The target is a CarD family transcriptional regulator from the Terrabacteria group.

Target sequence: MYKIGDKVVYPNHGAGTIVGIETKTILDEKKEYYIMKLPIGEMKVMIPVDKIDKIGIRDVISEQKADEVFELLNGEKSKMSQNWNRRFRANQEKLKTGDIFEVAEVVRNLSIRDREKGLSTGEKKMLSNARQILISELVLAKDMDEESISEKMDDLFTLTEKEEQEKKEKEEKAKKAKKAKKEKKEKAEKEKEEKEEKEKKDSDS

Starting minibinder sequence: MKLIVEKGEIIVIVEAKEEVYVEIIRIAREIKKKNGIDKMAVIVLESDSEIDLDEFFEELKKEVKEVLKELKQ

Every structure and effect described here comes from computational prediction, and none has been measured.

The first mutant, V42→Q, is about as good a predicted binder as the starting design, which remains the current lead. Binder V42, on strand 3, rests against target M43 and forms backbone hydrogen bonds with target K44 and M46. Glutamine gives up the M43 contact but keeps those bonds, which need no particular side chain and may explain the tolerance.

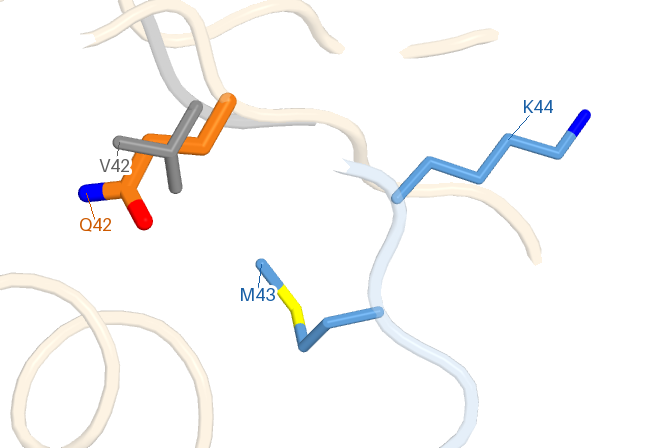
V42→Q beside target M43 and K44, with the old side chain in gray, the new one in orange and target residues in blue. Each close-up shows one of several predicted models, with close polar atoms joined by dashes; the text follows the consensus of the predictions, so the two can differ.

D54→I, in helix 2, also leaves predicted binding about where it was. Neither aspartate nor isoleucine keeps up any contact with the target, so trading a charge for a hydrophobic group here probably matters little to the interface.

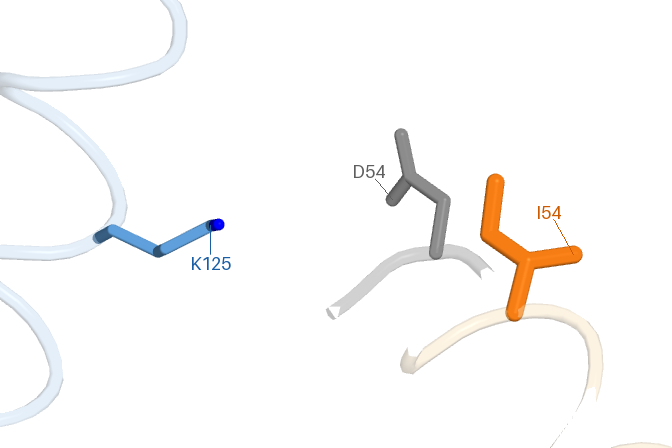
D54→I, shown with target K125.

With E9→L, the design is neither a better nor a poorer predicted binder. The glutamate on strand 2 forms a salt bridge with target K44, while leucine finds no lasting partner. That bridge appears dispensable.

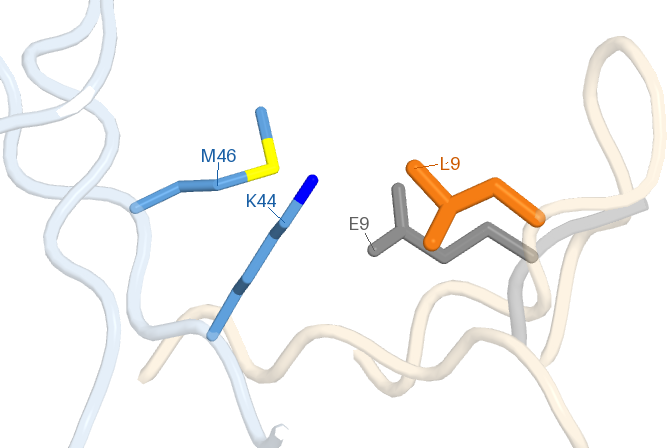
E9→L, shown with target K44 and M46.

E6→K gives a poorer predicted binder. In the current lead, this strand 1 glutamate pairs with target K24. The mutant cannot be placed on the target with confidence, so its contacts are unknown, but a likely cause is that reversing the charge turns attraction into repulsion.

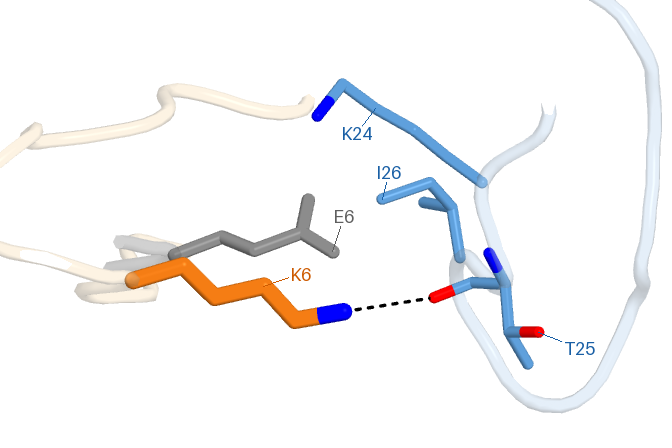
E6→K with target K24, T25 and I26.

The A41→F mutant is a poorer predicted binder too. Both side chains sit on strand 3 against target K44 and M46, but with phenylalanine, binder M40 loses touch with target M43, binder R29 with target G41, and binder E9 with target K44. The ring may be too bulky to let the surrounding surfaces meet.

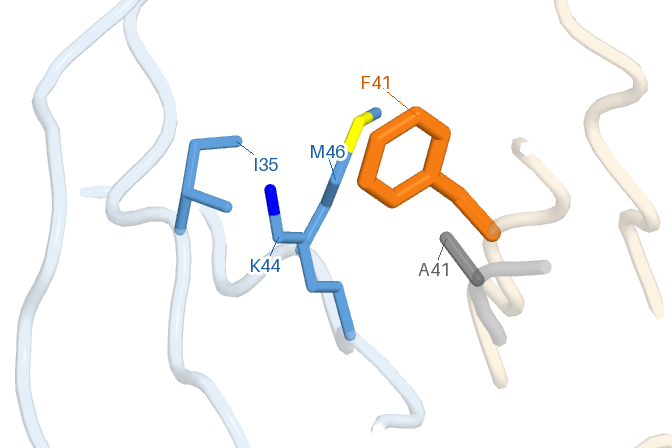
A41→F with target I35, K44 and M46.

A28→W, in helix 1, makes the design a poorer predicted binder. The alanine only grazes target M43, and with tryptophan no reliable arrangement of the complex emerges. Perhaps there is no room for so large a ring, though there are no contacts to confirm it.

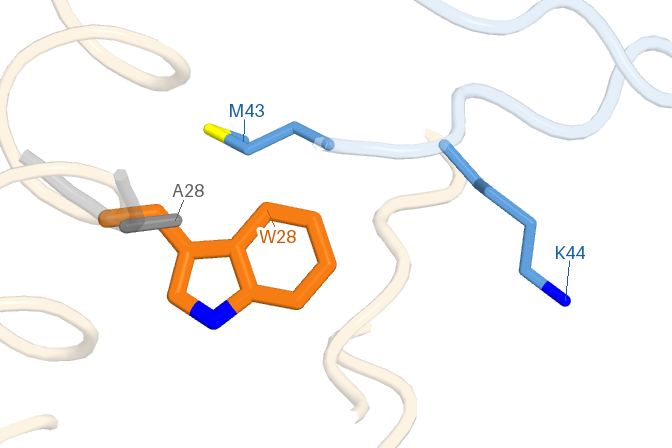
A28→W, shown with target M43 and K44.

I13→L yields a predicted binder on a par with the current lead. Isoleucine on strand 2 lies against target I26, and leucine keeps that contact while also reaching target L27. Either aliphatic side chain seems to suit this hydrophobic patch, and the starting design stays in place.

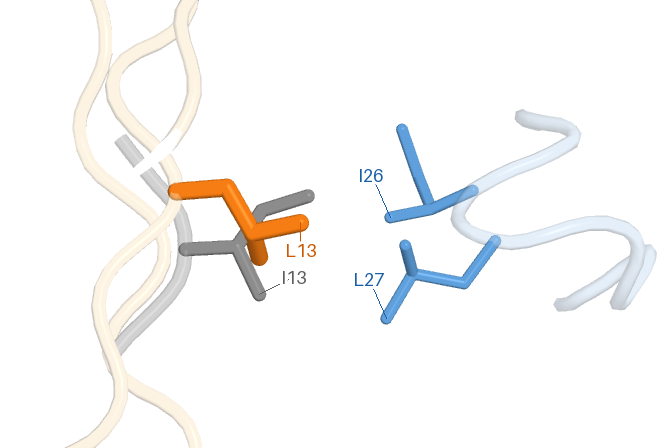
I13→L with target I26 and L27.

R26→K produces a far better predicted binder. The arginine on helix 1 merely brushes target S128, N129 and Q132. Lysine hydrogen bonds to S128 and N129, including the S128 backbone, and lies along Q132. Binder Y21 also gains contact with target V45. Since the charge is unchanged, the gain probably comes from fit, with a compact amine settling among polar groups that the longer, broader arginine engages poorly. This mutant becomes the current lead, and K26 is carried forward.

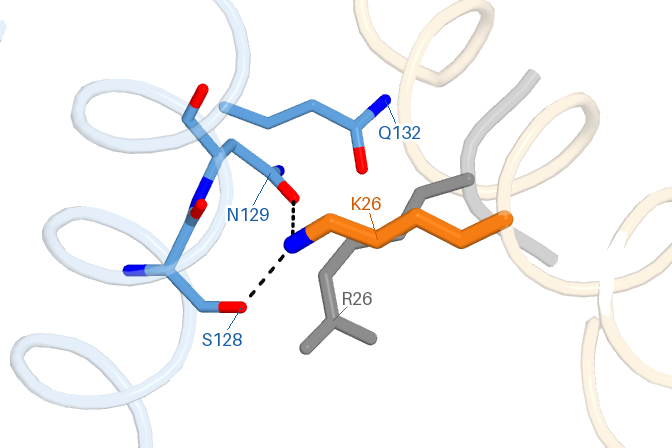
R26→K with target S128, N129 and Q132.

On that background, L45→G is a comparable predicted binder and is not kept. Removing the strand 3 leucine ends its contact with target L27, but binder K2 now touches L27, and binder I4 and E6 settle against target I26 and K24, respectively. These new contacts may offset the loss.

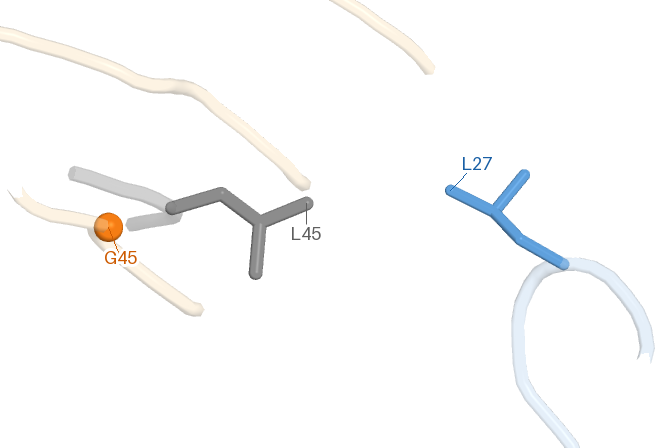
L45→G, shown with target L27.

A poorer predicted binder results from R29→Y. Arginine reaches from helix 1 across target I40, G41 and M43 and hydrogen bonds to target Q132, linking a loop to a helix. Tyrosine retains G41 and M43 but loses I40 and the Q132 bond. Its rigid ring presumably cannot match arginine's flexible stem and polar tip.

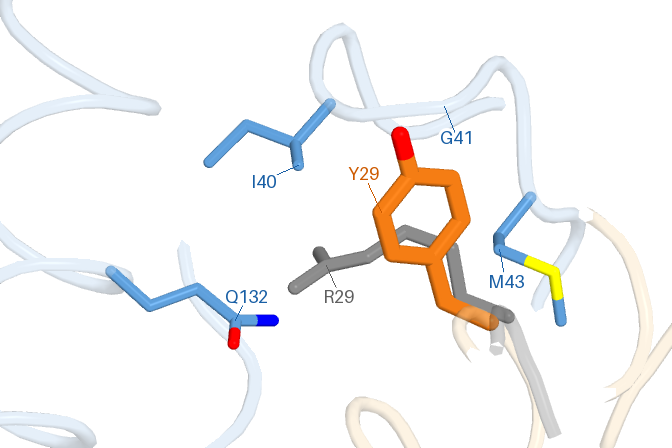
R29→Y with target I40, G41, M43 and Q132.

K26→L is a far poorer predicted binder than the current lead. Leucine still touches target Q132, but its side chain cannot hydrogen bond, and the links to target S128 and N129 disappear. Together with the arginine result, this suggests that the site rewards a well-placed hydrogen bond donor, and that neither positive charge nor packing is enough alone.

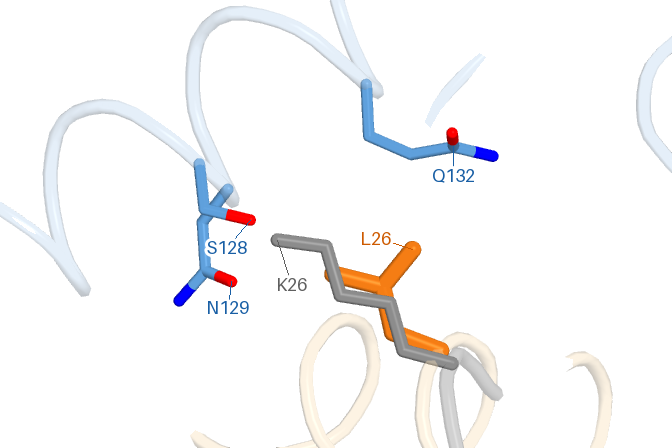
K26→L with target S128, N129 and Q132.

Predicted binding hardly moves with E23→D, so the current lead stands. The shorter acid on helix 1 keeps the hydrogen bond to target N129 and adds a salt bridge to target K125, while binder K26 loses its bond to the backbone of target S128. The gain and loss may roughly cancel.

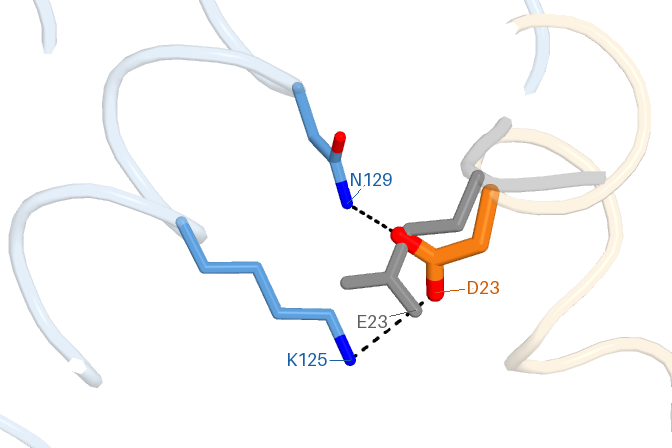
E23→D, shown with target K125 and N129.

R29→W makes for a far poorer predicted binder. Tryptophan covers target I40, G41 and M43 as arginine does, yet, like tyrosine, it misses the hydrogen bond to target Q132. Binder K26 also loses its bond to the target S128 backbone, and binder M40 its backbone pairing with target K44. Covering the loop seems insufficient, and the disturbance elsewhere may explain why the larger ring costs more.

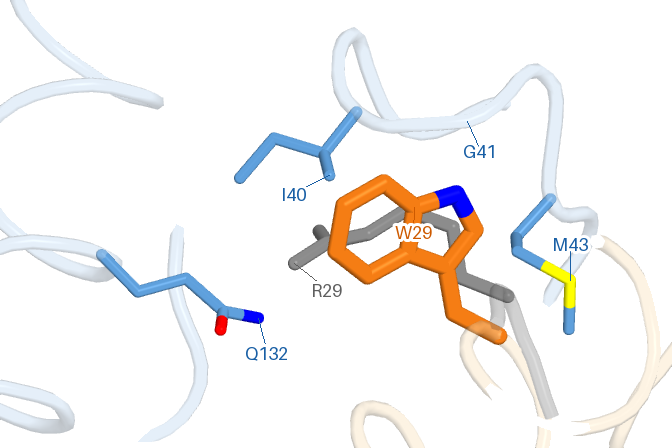
R29→W with target I40, G41, M43 and Q132.

With A41→Q, the design is again a far poorer predicted binder. Alanine fits against target K44 and M46, whereas the glutamine complex is too uncertain to read contacts from. Since both an aromatic and a polar replacement do harm, size is the likely shared problem, perhaps compounded here by burying an amide.

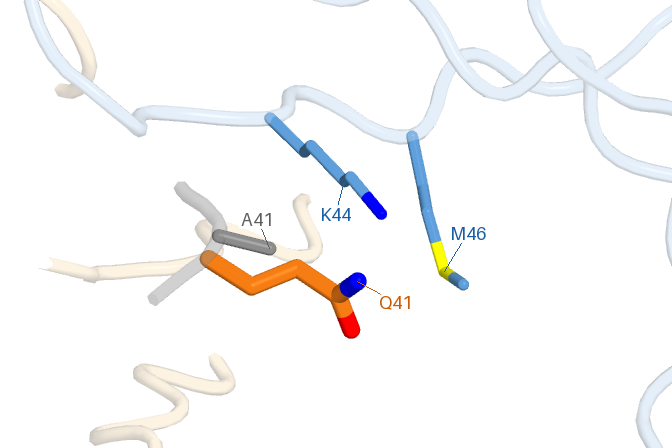
A41→Q, shown with target K44 and M46.

I43→L gives a better predicted binder and becomes the current lead. The strand 3 isoleucine nestles against target I26, Y33 and M46, and leucine holds these while also reaching target P48. Branching farther from the backbone may suit this hydrophobic surface better. Contacts shift elsewhere too, with binder E18 and Y21 meeting target N12 and giving up other partners, so P48 may not be the whole explanation.

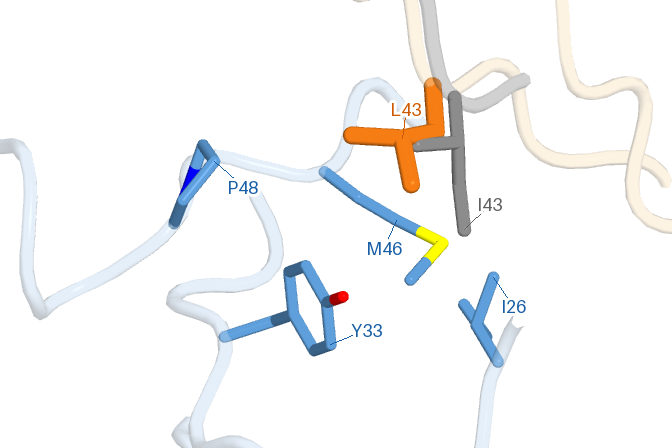
I43→L with target I26, Y33, M46 and P48.

The best design overall carries R26→K/I43→L. It is a far better predicted binder than the start, and its interface is modelled with confidence.

Final sequence: MKLIVEKGEIIVIVEAKEEVYVEIIKIAREIKKKNGIDKMAVLVLESDSEIDLDEFFEELKKEVKEVLKELKQ

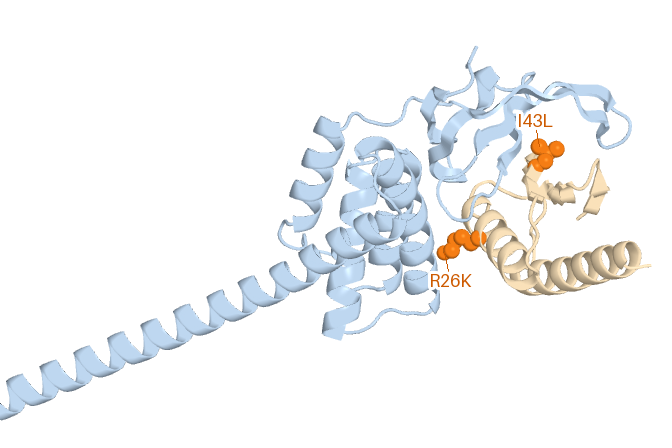
The whole final complex, with the target in pale blue, the binder in pale orange and the R26→K/I43→L side chains as orange spheres.

For this target, the predictions favor a binder that combines a paired strand with a helix carrying well-placed polar groups. On strand 3, the backbones of binder M40 and V42 pair with target K44 and M46. Between them, position 41 does best as a small alanine, and at 43 leucine is preferred to isoleucine against target I26, Y33, M46 and P48. On helix 1, the favored residues are lysine at 26, bonding to target S128 and N129, and arginine at 29, spanning the target's I40 to M43 loop and Q132. Binder position 6 is best left acidic, opposite target K24.

The changes to avoid are larger side chains at binder position 41, tryptophan at 28, aromatic rings at 29, leucine or arginine at 26, and charge reversal at 6. Binder positions 9, 13, 23, 42, 45 and 54 each accept the one replacement tried with little change in predicted binding.